# Side-chain swaps in a minibinder against a DNA repair methyltransferase

The target is a bacterial methylated-DNA--protein-cysteine methyltransferase: MQPNFFERVYRLVRQIPRGRVASYGQIAALLGHPRAARTVGWALSALHGDEVADVPWQRVINSAGRISISRADLSADLQRALLEEEGVEFDLRGYVDWRRYGWEGLSLPEIEALWQDRT

The starting design is a 93-residue minibinder: SLEEEIKALEKRFYELVEKLSEEDKRKLEKQMKRLEKLIEENEPKPYAKSVVKILRIIRKAGEKGAKEVARELHKVVHQIAFLMTYLYAERNQ

Predicted starting complex, target first:
């Protein structure tokens, strides 16, 4: 059975390598829903329990190359610190260089394989 | 409550660090006590640096051969850090 949208977000985001970033819109587009960037954000905000450690939510930023400030300053500070530990650099204005750090995504067959059971 | 969940996770943290070298245990206990103080005082600004220092020590311990313990510690610390963001938001409404 195909997972629901939130679970598909989590499975796809797990594929972002350490030290790479993707935008909310990129994740939405890879899932076949290019207008669902806000829903991707909501899915990541819904993380809890063990999933918060398994899903590298810190690797998803806005399309401008900045950390979203829609949450409290504390979560933005944590996200930046986590990315800097992974080797991602922010310029003086808080932007990430997409050429250096942008994730290339996955092919459609690779994405479809993510929906298979992993027993 | 969020405070009770964080306290339970802190207890689990201390149980896990007992399985590490004395050097790594001392480093992690020092940094966790600092994080606990930030939670108690509701002073969140330096907490991100504290979390990252803890995670770095955990990652290095995993690279030295304590891989399974490091994975469990990583989960616990991430959960604490995430719950802290909710606790801070709750307190500052």
């Amino acid at each position: 059975m195909q997972p629901n949208f939130f679970e598909r977000v989590y499975r796809l985001v797990r594929q972002i390598p350490r030290g790479r970033v993707a935008s909310y819109g990129q994740i939405a587009a890879l899932l076949g829903h290019p207008r669902a960037a806000r829903t991707v954000g909501w899915a990541l905000s819904a993380l809890h329990g063990d999933e918060v450690a398994d899903v590298p939510w810190q690797r998803v930023i806005n399309s401008a190359g900045r950390i979203s400030i829609s949450r409290a300053d504390l979560s933005a500070d944590l996200q930046r610190a986590l990315l800097e530990e992974e080797g991602v650099e922010f310029d003086l204005r808080g932007y990430v260089d997409w050429r250096r750090y942008g994730w290339e995504g996955l092919s459609l067959p690779e994405i479809e394989a993510l929906w298979q059971d992993r027993t | 409550s969020l405070e009770e969940e964080i306290k339970a996770l802190e207890k689990r943290f201390y149980e896990l660090v007992e399985k590490l070298s004395e050097e790594d245990k001392r480093k992690l206990e020092k940094q966790m006590k600092r994080l606990e103080k930030l939670i108690e005082e509701n002073e969140p600004k330096p907490y991100a640096k504290s979390v990252v220092k803890i995670l770095r020590i955990i990652r290095k311990a995993g690279e030295k051969g304590a891989k399974e313990v490091a994975r469990e510690l990583h989960k616990v610390v991430h959960q604490i850090a995430f719950l802290m963001t909710y606790l801070y938001a709750e307190r500052n409404q």

The site spans helices and loops of the target. Binder helix 3 lies along a helical stretch where target Leu74, Leu78 and Leu82 offer nonpolar surface beside the acidic Asp77 and Glu85. Binder helix 4 shares these leucines and also faces target Ser45, Trp57 and the loop between them.

All structures and outcomes here are computed, and none has been checked by experiment. Each trial makes one or more swaps in the template, the best design so far, and is compared with it.

## Trial 1: L55F

L55F, in helix 3, is predicted to be deleterious. The original leucine only grazes target Leu82, and with phenylalanine the binder cannot be placed reliably on the target. The rigid ring may be too bulky here, but there are no dependable contacts to confirm this.

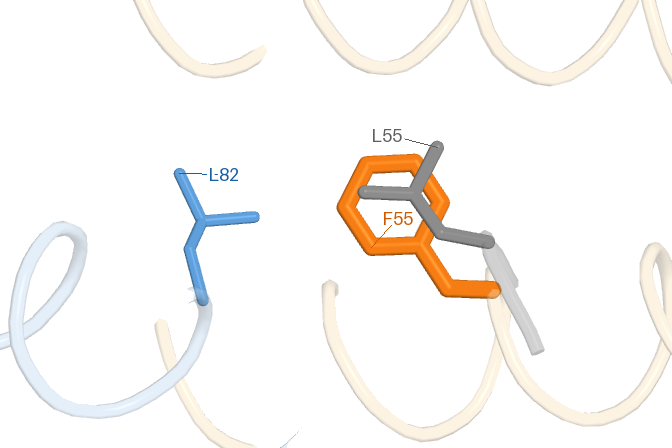
L55F beside target Leu82, with the old side chain in gray, the new one in orange and the target in blue. Only one of the repeated predictions is pictured each time, with dashes for its possible hydrogen bonds; the discussion ignores those that don't recur across predictions.

## Trial 2: F82I and Y86I

The helix 4 pair F82I and Y86I comes out behind in the prediction. In the template, Phe82 rests against target Leu47, Val52 and Trp57, while Tyr86 hydrogen-bonds to the backbone of target Ser45. Isoleucine has neither a broad ring nor a hydroxyl. The variant's placement is uncertain, and either swap could be responsible.

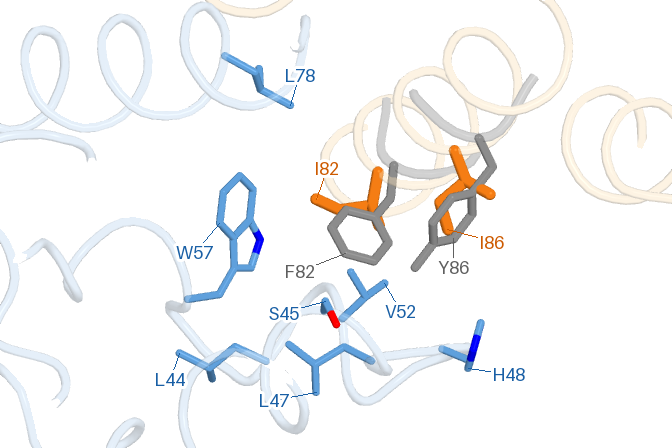
F82I and Y86I with target residues including Ser45, Leu47, Val52 and Trp57.

## Trial 3: F82W

With F82W, the design is expected to be a much stronger binder. Tryptophan keeps the contacts with target Leu47, Val52 and Trp57, reaches Ser45, and hydrogen-bonds to the Leu47 backbone. Its larger ring and NH donor probably suit a loop that exposes both nonpolar side chains and backbone. Elsewhere, binder Gln79 gains a hydrogen bond to target Asp50, and binder Tyr47 loses its bond to the target Leu74 backbone. F82W enters the template.

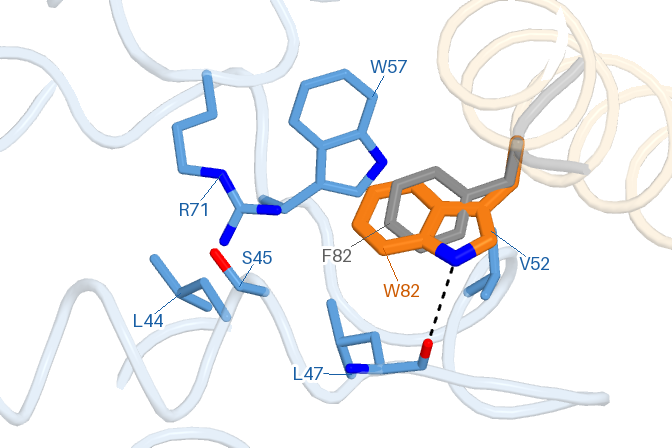
F82W among target Ser45, Leu47, Val52 and Trp57.

## Trial 4: L55F and Y88F

Together, L55F and Y88F are predicted to be strongly deleterious. Binder Leu55 lies at the edge of target Leu82, and binder Tyr88 leans on target Leu74. No trustworthy complex emerges after the swaps. L55F is a suspect, given trial 1, but removal of the tyrosine hydroxyl may also contribute.

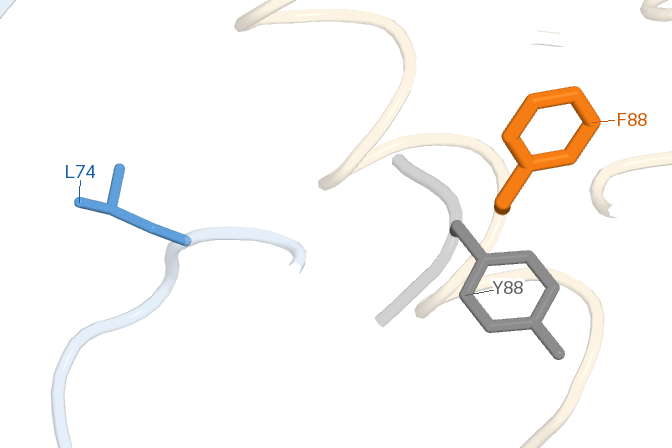
Y88F next to target Leu74.

## Trial 5: A48I

A48I, in helix 3, falls far behind in the prediction. Like alanine, isoleucine touches target Asp77. Binder Tyr47 and Val51, however, leave target Leu78, and binder Arg56 loses its salt bridge to target Glu85. A new salt bridge from binder Lys45 to target Asp77 and a hydrogen bond from binder His78 to target Trp57 do not compensate. Among these neighbours, the branched side chain seems to unseat the helix.

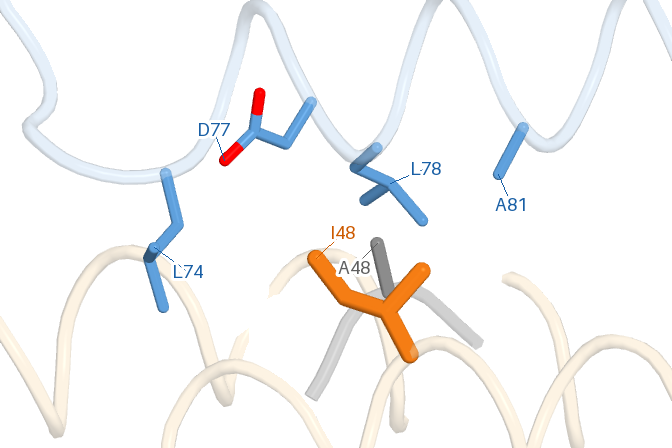
A48I facing target Leu74, Asp77, Leu78 and Ala81.

## Trial 6: A48F

A48F is expected to hurt considerably. The ring reaches target Leu78 as well as Asp77, but binder Tyr47 loses its packing against target Leu74 and Leu78, and binder Val51 also parts from Leu78. Binder Lys45, Leu55 and His78 find new contacts with target Asp77, Glu85 and Val52, respectively. The ring appears to win its place by displacing its neighbours.

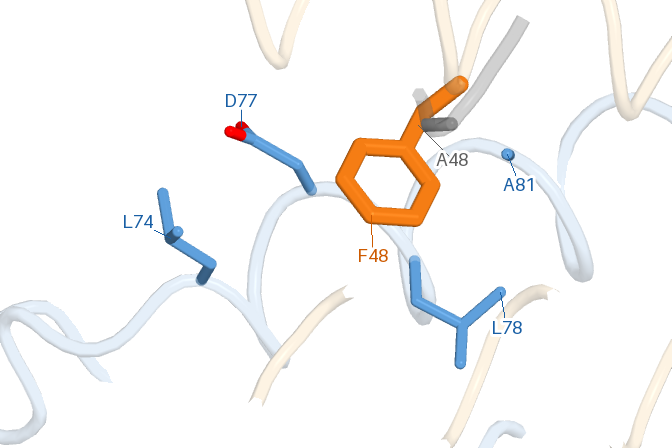
A48F facing target Leu74, Asp77, Leu78 and Ala81.

## Trial 7: A81L

The helix 4 swap A81L is expected to give a much weaker binder. Alanine's methyl group sits against target Leu78, whereas the leucine variant finds no well-defined position on the target. Where so short a side chain already reaches its partner, there is probably little room for more.

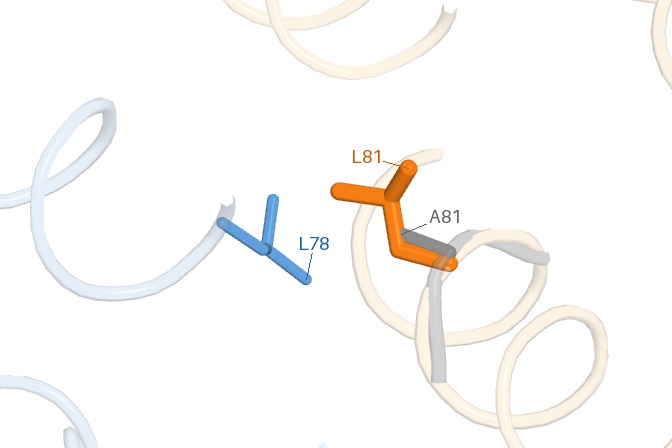
A81L opposite target Leu78.

## Trial 8: W82N

W82N is predicted to be deleterious. Asparagine retains contact with target Val52 but gives up Ser45, Leu47 and Trp57, along with the backbone hydrogen bond. Binder Thr85 also loses target Ser75. Although asparagine can donate a hydrogen bond, it is presumably too short and polar to replace the indole.

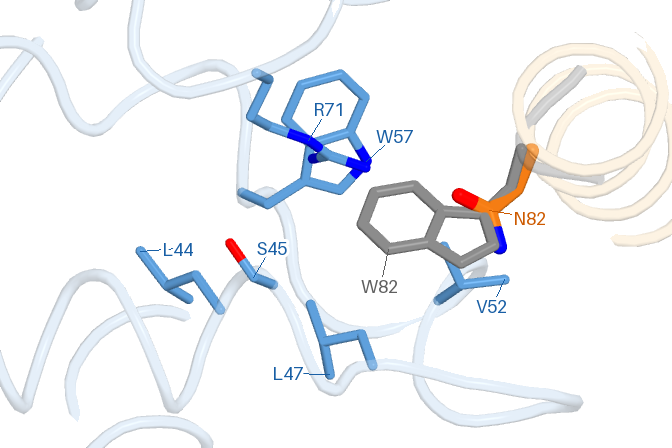
W82N among target Ser45, Leu47, Val52 and Trp57.

## Trial 9: H78M

H78M, in helix 4, comes out far ahead in the prediction. Histidine contacts target Ala53 and Leu82, and methionine keeps both while extending to Trp57. A flexible, sulfur-containing chain plausibly fits this nonpolar patch better than a polar ring does. The template now carries H78M and F82W.

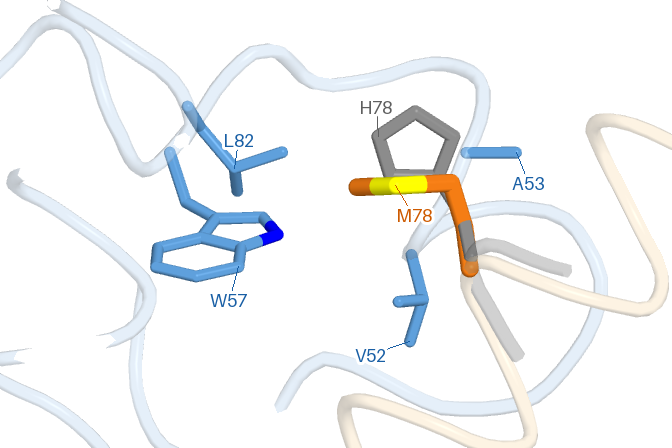
H78M with target Val52, Ala53, Trp57 and Leu82.

## Trial 10: R56K and M78I

Combining R56K with M78I is expected to hurt greatly. Lysine, on helix 3, still touches target Glu85 but lacks arginine's salt bridge. Isoleucine keeps target Ala53 and Leu82 but no longer meets Trp57. The swaps preserve charge and nonpolar character, respectively, so reach and shape may be what matter, though their effects cannot be separated.

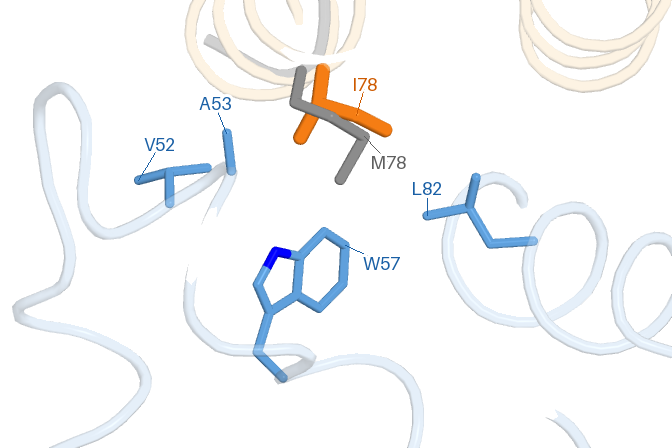
M78I with target Val52, Ala53, Trp57 and Leu82.

## Trial 11: R56A and Y86W

The variant with R56A and Y86W is expected to be a weaker binder. Alanine forfeits the salt bridge to target Glu85 and makes no lasting contact. Tryptophan merely brushes target Ser45, whose backbone forms a hydrogen bond with the template's tyrosine. Either missing polar interaction could account for the result.

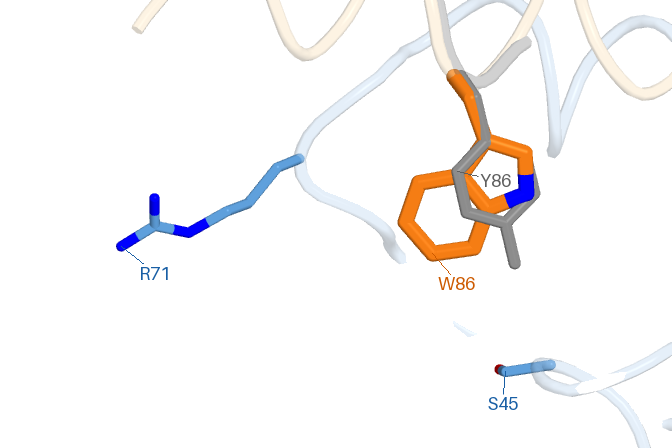
Y86W near target Ser45 and Arg71.

## Trial 12: Y47A and A81L

Y47A with A81L finishes far behind in the prediction. Trimming Tyr47 from helix 3 removes its contacts with target Leu74 and Leu78, while the new Leu81 touches target Leu78 just as alanine does. Binder Val52 and Met78 lose target Leu82, and binder Gln79 loses its bond to target Asp50, although binder Lys45 pairs with target Asp77. Crowding at position 81 would agree with trial 7, but is not isolated here.

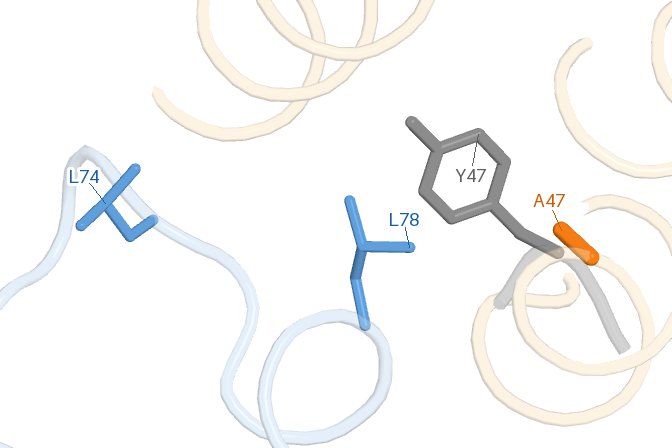
Y47A beside target Leu74 and Leu78.

## Trial 13: R59Q and Y88F

R59Q and Y88F are jointly predicted to be deleterious. Arg59, in helix 3, forms a salt bridge with target Glu85 but lies near the positive target Arg18. Glutamine engages neither, so an attraction disappears along with a possible repulsion. Phe88 keeps tyrosine's contact with target Leu74. Binder Ala48 gains target Leu78, while binder Val52 and Thr85 lose target Leu82 and Leu74, respectively. Neither swap can be singled out.

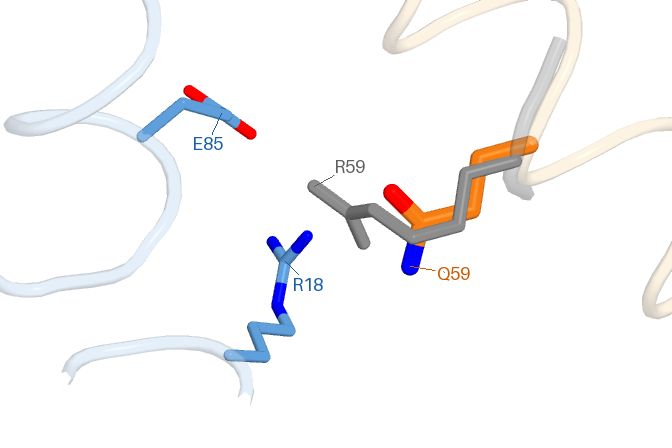
R59Q near target Arg18 and Glu85.

## Trial 14: A48I

A48I, now on the template containing Met78, is expected to hurt substantially. Isoleucine extends alanine's contact with target Asp77 to Leu74 and Leu78. Binder Tyr47 and Val51 again lose target Leu78, and binder Val52 loses target Leu82. Binder Lys45 pairs with target Asp77, and binder Arg59 meets target Arg18. Ile48 and Tyr47 may be competing for the same surface.

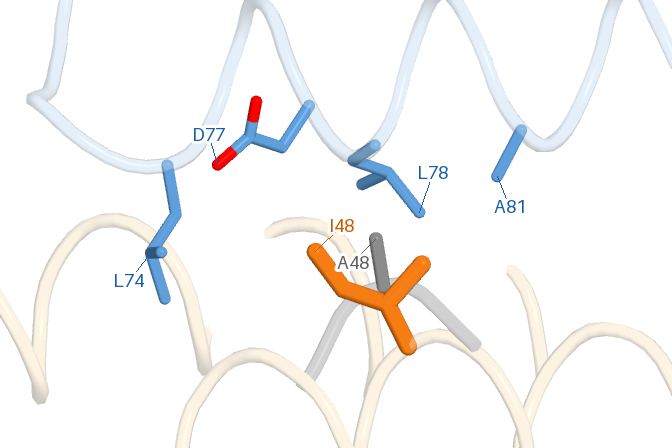
A48I with target Leu74, Asp77, Leu78 and Ala81.

## Trial 15: Q79T

Q79T, in helix 4, comes out behind in the prediction. Glutamine lies against target Gly49 and hydrogen-bonds to Asp50. Threonine only skims target Gly49, Val52 and Ala53, and binder Met78 loses its hold on Ala53. The shorter side chain probably cannot carry its polar group far enough toward the loop.

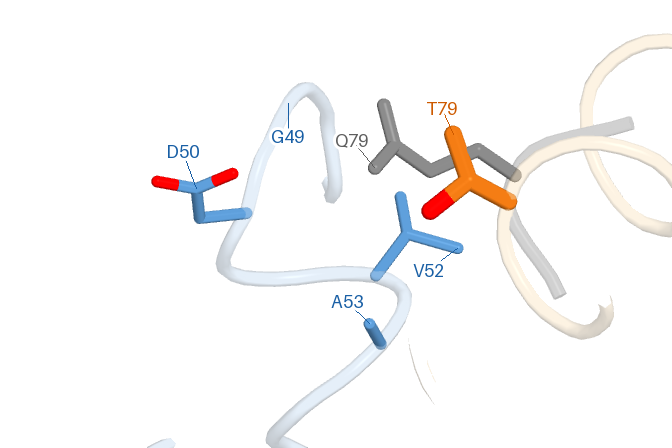
Q79T beside target Gly49, Asp50, Val52 and Ala53.

## Trial 16: W82V

W82V is expected to weaken binding. Valine keeps target Val52 and Trp57 but misses Ser45 and Leu47, and its side chain cannot form a hydrogen bond. Binder Tyr86 also loses its bond to target Ser45, and binder Tyr47 leaves target Leu78. Nonpolar character alone seems insufficient at this position.

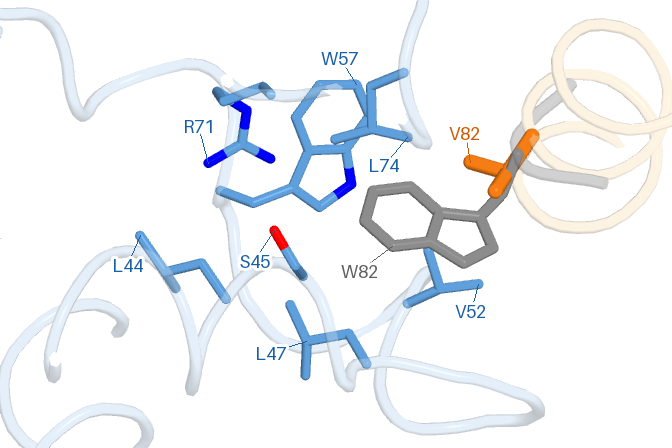
W82V among target Ser45, Leu47, Val52 and Trp57.

## Trial 17: Y47M and A48I

Y47M together with A48I is predicted to be beneficial. Tyr47 covers target Leu74 and Leu78, whereas methionine makes only glancing contact with Leu74. Ile48 takes over both leucines and keeps alanine's contact with target Asp77. Binder Val51, Val52 and Met78 lose target Leu78, Leu82 and Ala53, respectively. Binder Arg59 and Lys75 gain contact with target Arg18 and Asp54, and binder Glu72 approaches the like-charged target Asp50.

Because A48I alone falls far behind on this same template, Y47M is what reverses the prediction, perhaps because flexible methionine yields space that tyrosine cannot. Its effect without A48I is untested. Both swaps are kept.

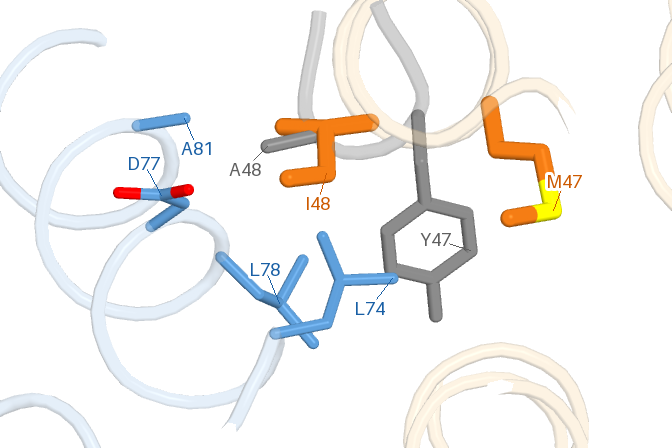
Y47M and A48I with target Leu74, Asp77, Leu78 and Ala81.

## The resulting design

The best design of the series carries Y47M, A48I, H78M and F82W: SLEEEIKALEKRFYELVEKLSEEDKRKLEKQMKRLEKLIEENEPKPMIKSVVKILRIIRKAGEKGAKEVARELHKVVMQIAWLMTYLYAERNQ

It comes out far ahead of the start in the prediction, with a confidently modelled interface. Helix 1 also takes part: binder Glu5 hydrogen-bonds to target His48, and binder Arg12 forms a salt bridge with target Asp50.

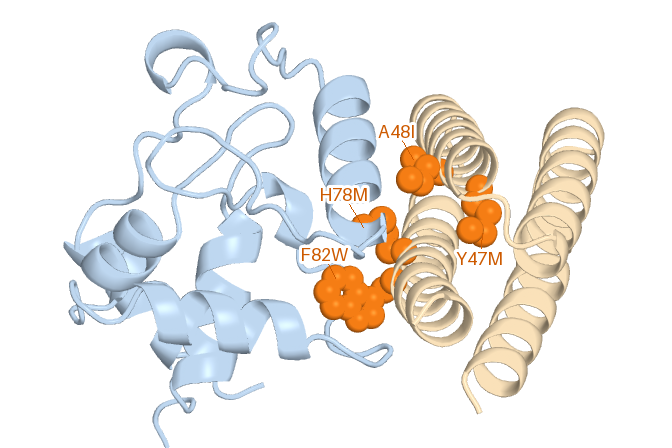
The whole final complex, with the target in pale blue, the binder in pale orange and side chains that differ from the start as orange spheres.

## What this target wants from a binder

The clearest predicted preferences lie on helix 4. Position 82 favors tryptophan, which covers target Trp57 and bonds to the Leu47 backbone, over phenylalanine, valine or asparagine. Position 78 favors methionine, spanning target Trp57 and Leu82. Position 79 favors glutamine, long enough to reach target Asp50, and position 81 a small alanine against target Leu78.

On helix 3, the predictions favor treating positions 47 and 48 as a unit facing target Leu74, Asp77 and Leu78. Isoleucine at 48 suits methionine at 47, while bulk at 48 beside Tyr47 is best avoided, as is phenylalanine at 55. Keeping Arg56 for target Glu85 also appears favorable, as does keeping binder Arg59, Tyr86 and Tyr88, though that evidence comes only from paired swaps. Finally, a new salt bridge need not signal progress: binder Lys45 gains its pairing with target Asp77 only in variants that lose nonpolar packing and fall far behind in the prediction.